Q: What are the starting sequences?

A: The target is a nitrile hydratase alpha/thiocyanate hydrolase gamma domain-containing protein from Paenibacillaceae, possibly just one domain of it.

Target: MSEAILRNQVIQKAWEDPGFKQRLLTDPKAALQEALGIELPDNITLRTVEEASNEFYLVIPPSPASGVMKTDLTTLSTW

Starting antibody Fv: VH: EVQLVESGGGLVQPGGSLRLSCAASGFTLSDYWIHWVRQAPGKGLEWVASILPSSGMTSYADSVKGRFTISADTSKNTAYLQMNSLRAEDTAVYYCARIKDTSFDYWGQGTLVTVSS VL: DIQMTQSPSSLSASVGDRVTITCRASQSVKDNVAWYQQKPGKAPKLLIYSADKLESGVPSRFSGSRSGTDFTLTISSLQPEDFATYYCQQNFLLRITFGQGTKVEIK

Modelled complex:
């Protein structure tokens, strides 16, 4: 499963489960662990935001030259 | 020529430890979710653990959480399963498998772990 | 976690028969279901992914379908090489679960 598929499934769960959504917005690493048993390393920071109907976020990833894999940037903020 | 080759299985006493390896060739390990799936003799398939090596994200089945640790060394293109506090019910053939989308498109041939007094 | 209830546990059929194996998910998994064939002493082999899509290299006599939370694997005309055990599998949110398996015997 690519990271994008899991990310979309997590978003879908947040739409369907208000308690999970609230937890995910407050402490996303804890939400993933508590609800799904998914563990992220301590050196990873995960941030979440909820878009309002008239808000969009432009996310600037690290440069491709840095060796960070560029995946699913088009799915993070718009639809 | 995608291949996954498991190794490290054997006979161990209850409470003991083993480390399994899954050597990947024909693809870059860090690009995929890698999983361990086990099958007790004469029984069905059971998911054990998953890792995405690029981020270090992991997940474990409840039956092994706290006892097993999945890891990867991307420089060796190899995933590992460290199994501690082994129990008789952990006796199984252990497969490593790669996910494409949501399904396991390649599996290794498996390595047998026997936990017996 | 989501349970996959597979039936039957075993069946016996003749070459040329139409064979149907079913799985029911305990809650919605959408199309996130796969079917595997496993022969004795071998690793499982992917047949069907995304509920109804045929994996490359798999004979067209195999097909999959979904109705709600009910999933079906069909072999339209059973061949001698189709003797095996078949598993369904769901993967929603990485909480992967398999059906109990169906052993198909030829004769």
């Amino acid at each position: 499963m690519s990271e994008a598929i899991l990310r979309n499934q997590v978003i879908q769960k947040a739409w369907e489960d208000p308690g999970f959504k609230q937890r995910l917005l407050t402490d996303p690493k804890a939400a993933l662990q508590e609800a799904l048993g998914i563990e992220l390393p301590d050196n990873i920071t995960l941030r979440t935001v909820e878009e309002a109907s008239n808000e969009f976020y432009l996310v600037i990833p690290p440069s491709p030259a840095s060796g960070v894999m560029k995946t699913d940037l088009t799915t993070l903020s718009t639809w | 020529e995608v291949q996954l080759v498991e190794s490290g299985g054997g006979l161990v006493q209850p409470g003991g430890s083993l480390r399994l390896s899954c050597a990947a060739s024909g693809f870059t390990l860090s690009d995929y979710w890698i999983h361990w799936v086990r099958q007790a003799p004469g029984k069905g398939l059971e998911w054990v653990a998953s890792i995405l090596p690029s981020s270090g994200m992991t997940s474990y089945a409840d039956s092994v959480k706290g006892r097993f640790t999945i890891s990867a060394d991307t420089s060796k293109n190899t995933a590992y399963l460290q199994m501690n506090s082994l129990r008789a019910e952990d006796t199984a053939v252990y497969y490593c498998a790669r996910i494409k989308d949501t399904s396991f498109d390649y599996w290794g041939q498996g390595t047998l772990v026997t936990v017996s007094s | 976690d989501i349970q996959m209830t597979q039936s039957p546990s075993s069946l016996s059929a003749s070459v040329g028969d139409r064979v149907t194996i079913t799985c029911r998910a305990s809650q919605s998994v959408k199309d996130n279901v796969a079917w595997y064939q496993q022969k004795p002493g071998k690793a499982p082999k992917l047949l069907i992914y995304s509920a109804d899509k045929l994996e490359s290299g798999v004979p067209s006599r195999f097909s999959g379908s979904r109705s709600g939370t009910d999933f079906t694997l069909t072999i339209s005309s059973l061949q001698p090489e189709d003797f095996a055990t078949y598993y369904c599998q769901q993967n929603f949110l990485l909480r992967i679960t398999f059906g109990q398996g169906t052993k198909v015997e030829i004769k």

Q: Where does the antibody sit?

A: Along the target's N-terminal helix, including L6 and Q9, and the stretch from L36 to L40. Antibody residues carry HC (heavy chain) or LC (light chain), numbered sequentially along each chain; unprefixed residues are the target's. All structures and outcomes here are predictions, with no binding measurements behind them.

Q: The first candidate has I to E at position 99 and D to Y at position 101, in HC CDR3. How does it fare?

A: It scores above the start and becomes the running best. HC I99 lay against M1, whereas the glutamate only grazes S2, and position 101 loosens its contact with I5. Elsewhere, HC S59 gains a hydrogen bond to the G37 backbone. That may help, but neither substitution can be credited alone.

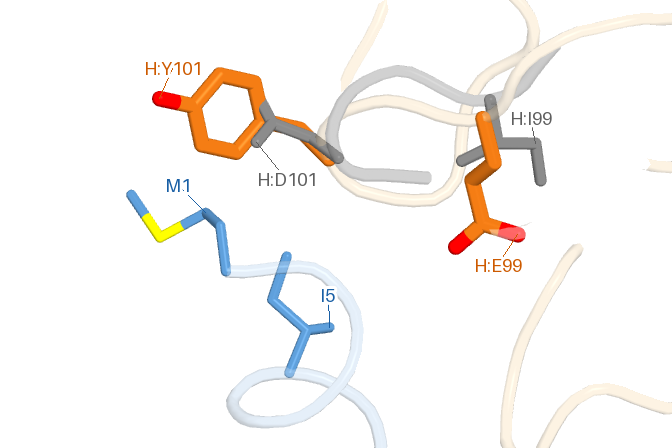
HC I to E at position 99 and D to Y at position 101 near M1 and I5, with old side chains gray, new ones orange and target residues blue. Dashes in these pictures mark polar contacts in a single prediction; the text follows the consensus of the predictions, so the two can differ.

Q: What about G to S at position 56 with M to F at position 57, in HC CDR2?

A: The pair underperforms in silico. The serine settles against P41, but where HC M57 reached I38, L40 and W79, phenylalanine keeps only L40. A flexible chain may suit this hydrophobic patch better than a rigid ring, though losing glycine could also matter.

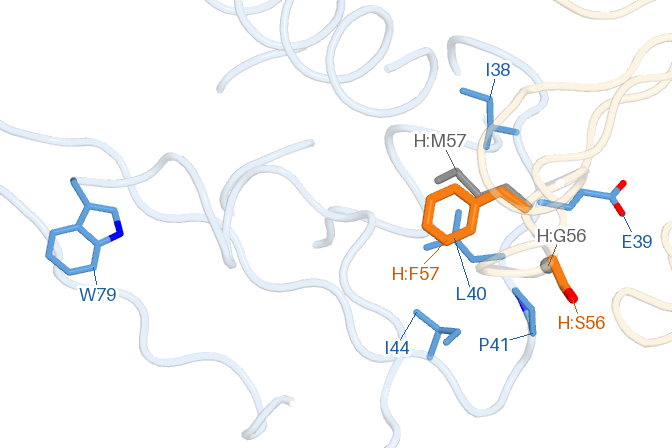
HC G to S at position 56 and M to F at position 57, with I38, L40, P41 and W79.

Q: And L to M at position 52 with S to T at position 54, in the same loop?

A: The prediction is essentially unchanged, so neither is kept. Methionine adds S2 to leucine's contact with E3, while threonine loses serine's hydrogen bond to E3. The changes may offset each other.

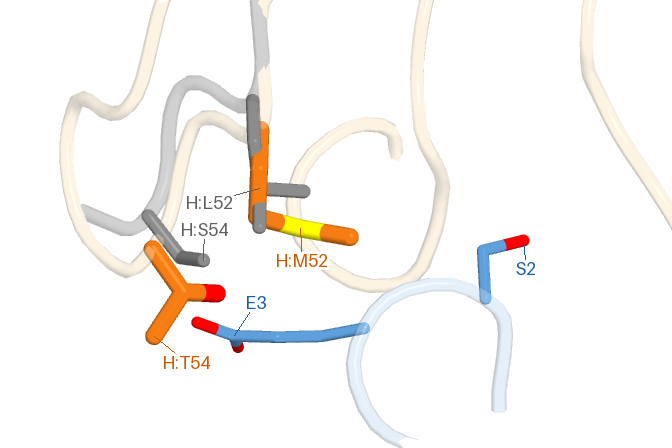
HC L to M at position 52 and S to T at position 54, beside S2 and E3.

Q: On the LC, what comes of K to R at position 30 in CDR1 and F to Y at position 92 in CDR3?

A: This candidate scores level with the running best, which stays. The salt bridge from LC K30 to E16 disappears, leaving arginine brushing Q12, and LC L93 loses contact with K13. Either ring at position 92 rests on Q9, so the extra hydroxyl seems tolerated.

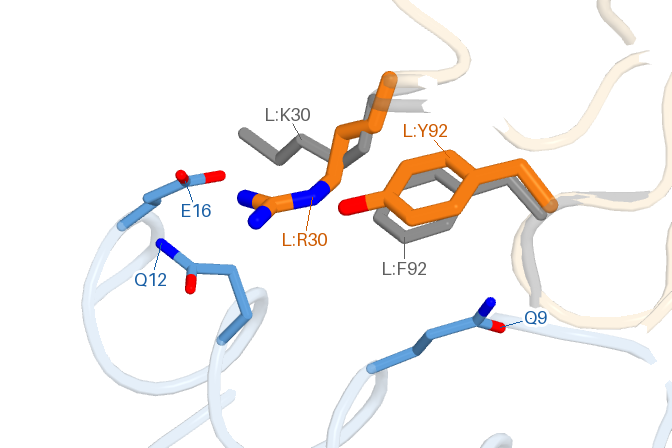
LC K to R at position 30 and F to Y at position 92, with Q9, Q12 and E16.

Q: What does Y to L at position 101 do in HC CDR3?

A: The predicted effect is neutral, and tyrosine stays. Both side chains only skim I5, which suggests the ring contributes little.

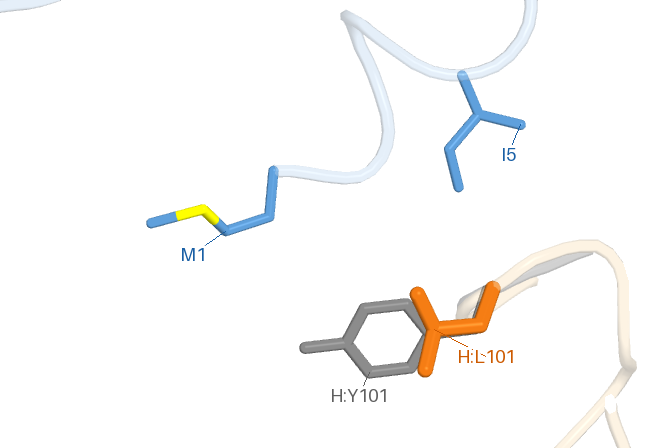
HC Y to L at position 101, near M1 and I5.

Q: How about S to G at position 59 in HC CDR2 with L to E at position 93 in LC CDR3?

A: Together they are computed to be strongly unfavorable. HC S59 bonded to the G37 backbone, and LC L93 nestled among Q9, V10, K13 and L36. The variant has no reliable pose. Burying a charge in that largely hydrophobic spot is plausibly costly, but glycine also removes a hydrogen-bonding side chain.

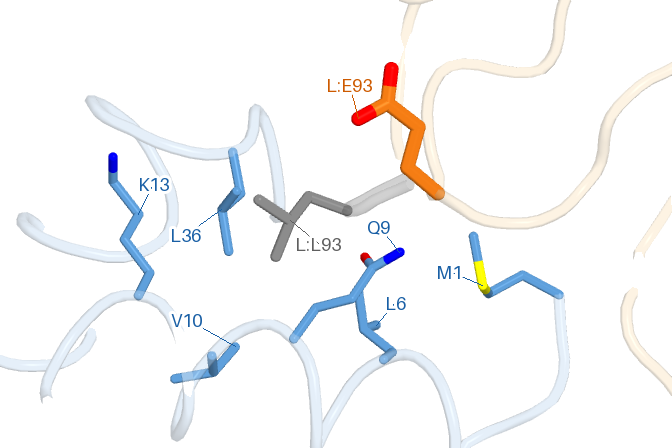
LC L to E at position 93, with Q9, V10, K13 and L36.

Q: And W to F at position 33, in HC CDR1?

A: It is predicted to bind better and becomes the running best. Phenylalanine keeps tryptophan's contacts with S2 and L6, and HC M57 now reaches L6 too. The smaller ring may let the neighboring loop close around that leucine.

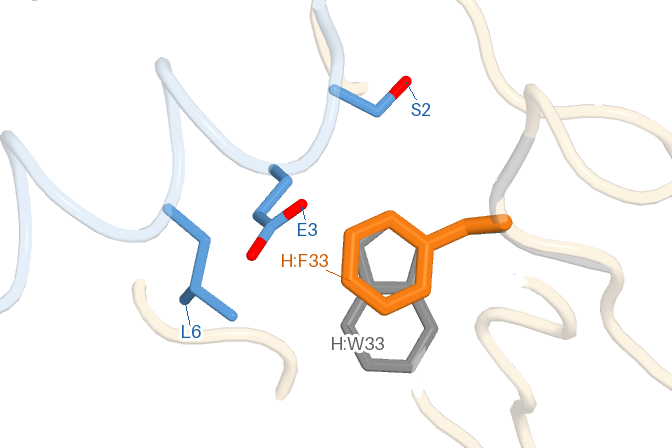
HC W to F at position 33, with S2, E3 and L6.

Q: What happens with N to R at position 32, in LC CDR1?

A: It scores far below the running best. LC N32 hydrogen-bonded to Q9, while arginine makes only glancing contact with I5 and Q9. A short amide probably fits this spacing in a way that a long, charged chain cannot.

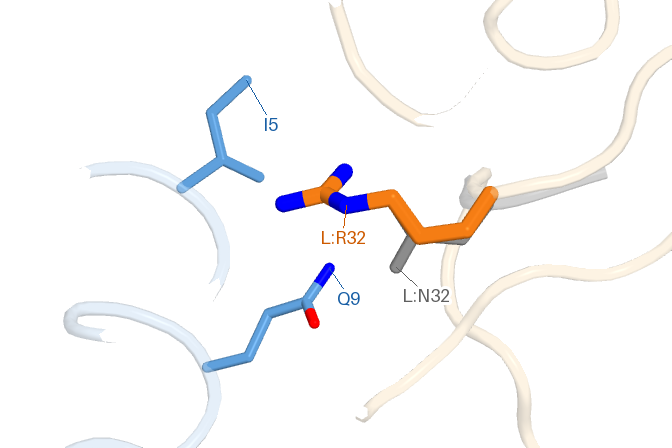
LC N to R at position 32, beside I5 and Q9.

Q: And T to R at position 58, in HC CDR2?

A: There is no appreciable predicted change, and threonine stays. The hydrogen bond to E39 runs backbone to backbone, so either side chain can support it. HC F33 picks up contact with E3, without evident benefit.

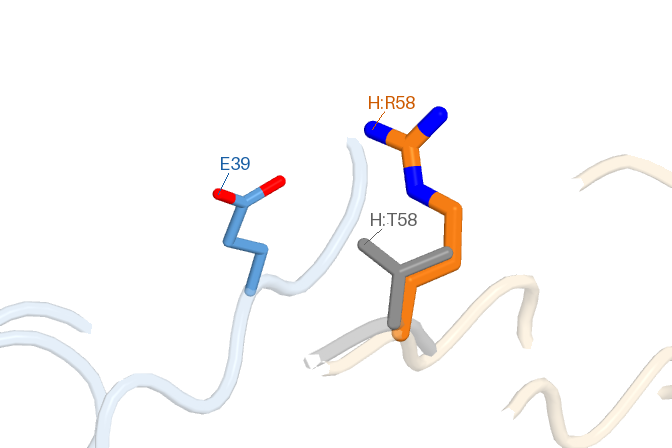
HC T to R at position 58, next to E39.

Q: What about L to I at position 93, in LC CDR3?

A: The predicted effect is strongly negative. Isoleucine retains the backbone hydrogen bond to Q9 and the packing against Q9, K13 and L36, but trades V10 for L6. That small shift hardly explains so large a drop; branching nearer the backbone may spoil a close fit.

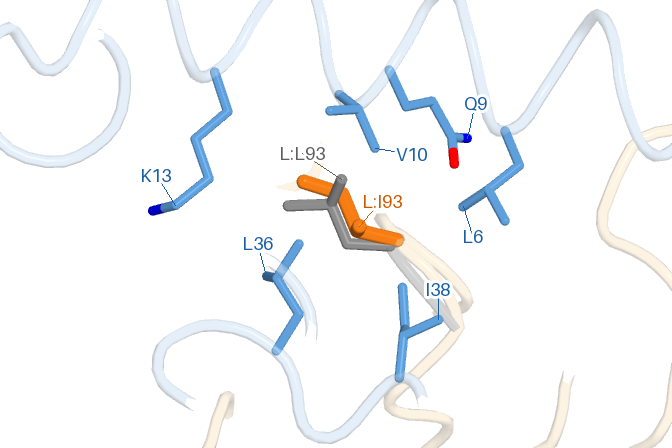
LC L to I at position 93, among L6, Q9, V10, K13 and L36.

Q: Suppose HC T to R at position 58 is paired with L to G at position 94, in LC CDR3?

A: The pair performs about like the running best in silico and is not kept. The backbone bond to E39 persists. LC L94 lay against L6 and I38, whereas glycine scarcely meets L6 and Q9, so that packing appears dispensable here.

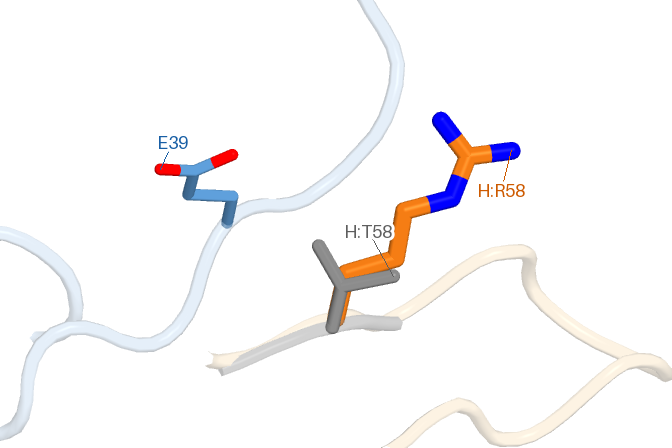
HC T to R at position 58, shown with E39.

Q: What of HC F to W at position 33 with LC K to F at position 30, each in CDR1?

A: This candidate is predicted to bind much worse. Tryptophan still meets S2 and L6, but HC M57 loses L6. LC F30 keeps the Q12 contact and cannot form the E16 salt bridge, while LC N91 gains a backbone hydrogen bond to Q9. Undoing the earlier gain probably explains part of the drop. Arginine lost the salt bridge without a net penalty, so any further cost may come from putting a hydrophobic ring in polar surroundings.

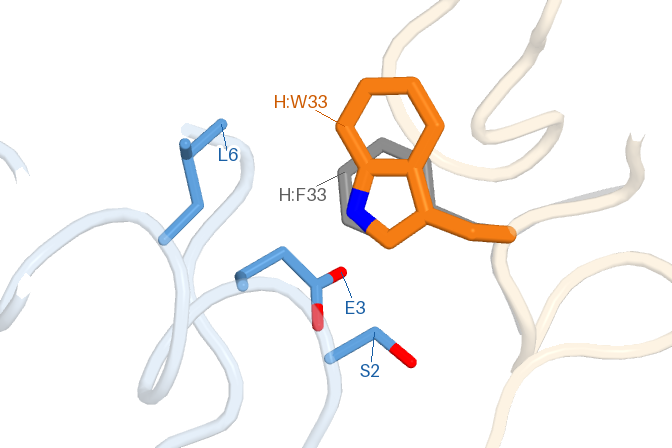
HC F to W at position 33, beside S2, E3 and L6.

Q: And HC E to Y at position 99 with LC N to H at position 91, each in CDR3?

A: They underperform badly in silico. The original residues only brushed S2 and Q9, respectively, and the variant cannot be placed with confidence. The rings may crowd the helix, but the contacts do not establish a cause.

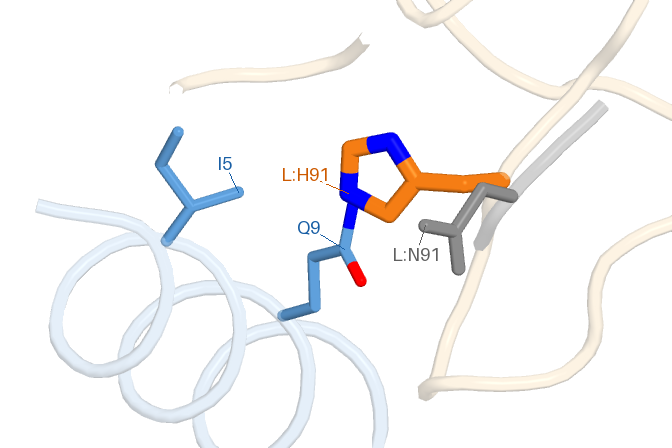
LC N to H at position 91, near I5 and Q9.

Q: What follows from L to I at position 52 and S to D at position 55, in HC CDR2?

A: The computed result is very unfavorable. HC L52 rested on E3, and HC S55 lightly touched L40, P41 and I44; no dependable pose remains. Aspartate might repel E3, though isoleucine could share the blame.

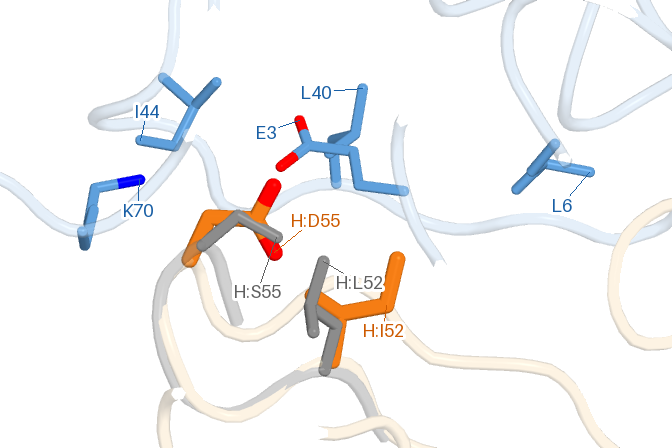
HC L to I at position 52 and S to D at position 55, overlaid on the earlier design's pose with E3, L6 and L40.

Q: How does R to W at position 95 fare, in LC CDR3?

A: It scores below the running best. Arginine lay against L36, which tryptophan hardly reaches. Arginine's flexible hydrocarbon stem may follow this surface better than a broad ring.

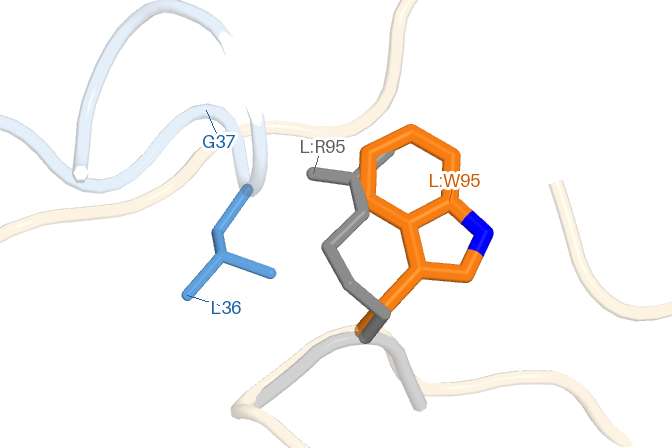
LC R to W at position 95, with L36 and G37.

Q: And S to R at position 55 in HC CDR2, with Y to D at position 101 in HC CDR3?

A: The predicted effect is positive, making this the running best. Where serine had only faint contacts, HC R55 lies against E3, forms a salt bridge with it and hydrogen-bonds to the S77 backbone. The restored HC D101 packs against I5, while HC M57 loses L6 and LC K30 loses Q12. Charge pairing with E3 is a plausible source of the gain, but neither substitution appears alone.

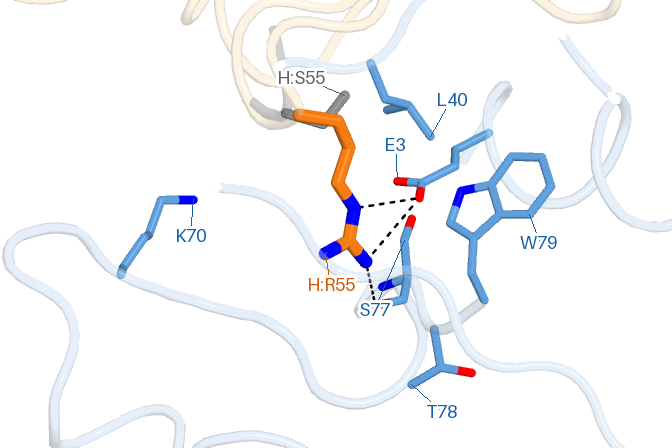
HC S to R at position 55, with E3, L40, S77 and W79.

Q: What about L to I at position 94, in LC CDR3?

A: It is predicted to bind worse. Isoleucine keeps I38 but loses L6, although HC S59 regains its bond to the G37 backbone. Since glycine was tolerated in an earlier background, awkward branching seems a likelier cause than lost packing alone.

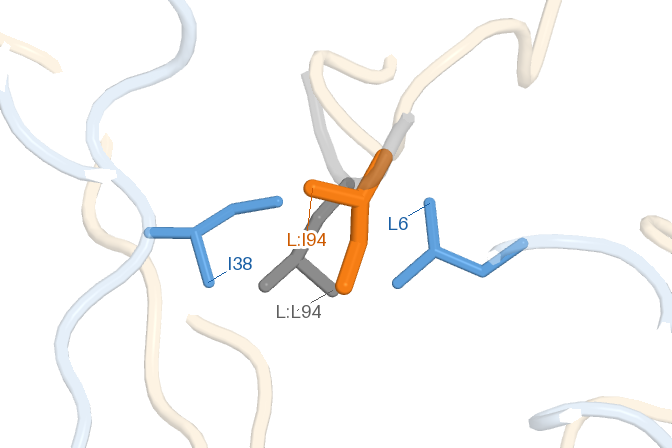
LC L to I at position 94, beside L6 and I38.

Q: Which design is best overall?

A: The one carrying HC W to F at position 33, S to R at position 55 and I to E at position 99, with HC D101 restored and the LC unchanged. It scores far above the start, with a confidently predicted interface.

Final sequence: VH: EVQLVESGGGLVQPGGSLRLSCAASGFTLSDYFIHWVRQAPGKGLEWVASILPSRGMTSYADSVKGRFTISADTSKNTAYLQMNSLRAEDTAVYYCAREKDTSFDYWGQGTLVTVSS VL: DIQMTQSPSSLSASVGDRVTITCRASQSVKDNVAWYQQKPGKAPKLLIYSADKLESGVPSRFSGSRSGTDFTLTISSLQPEDFATYYCQQNFLLRITFGQGTKVEIK

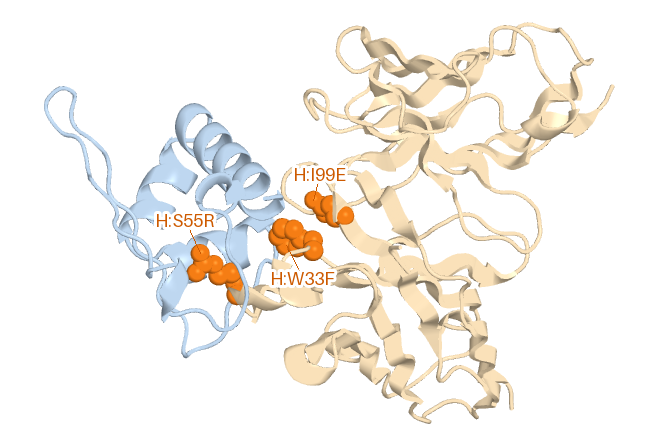
The final complex, with the target pale blue, the binder pale orange and side chains that differ from the start as orange spheres.

Q: What does this target want from a binder?

A: The predictions favor closely fitting hydrophobic side chains: HC F33 against L6, flexible HC M57 over I38, L40 and W79, and LC L93 against V10 and L36. Around these, they favor a short amide at LC 32 for Q9, backbone pairing between HC 58 and E39, and probably arginine at HC 55 for E3. The side chains at HC 58 and LC 92 appear more forgiving.

They disfavor isoleucine at LC 93 or 94, arginine at LC 32, and tryptophan at HC 33 or LC 95. With less certainty, because these come only in pairs, they argue against acidic residues at HC 55 or LC 93, and rings at HC 57, HC 99, LC 30 or LC 91.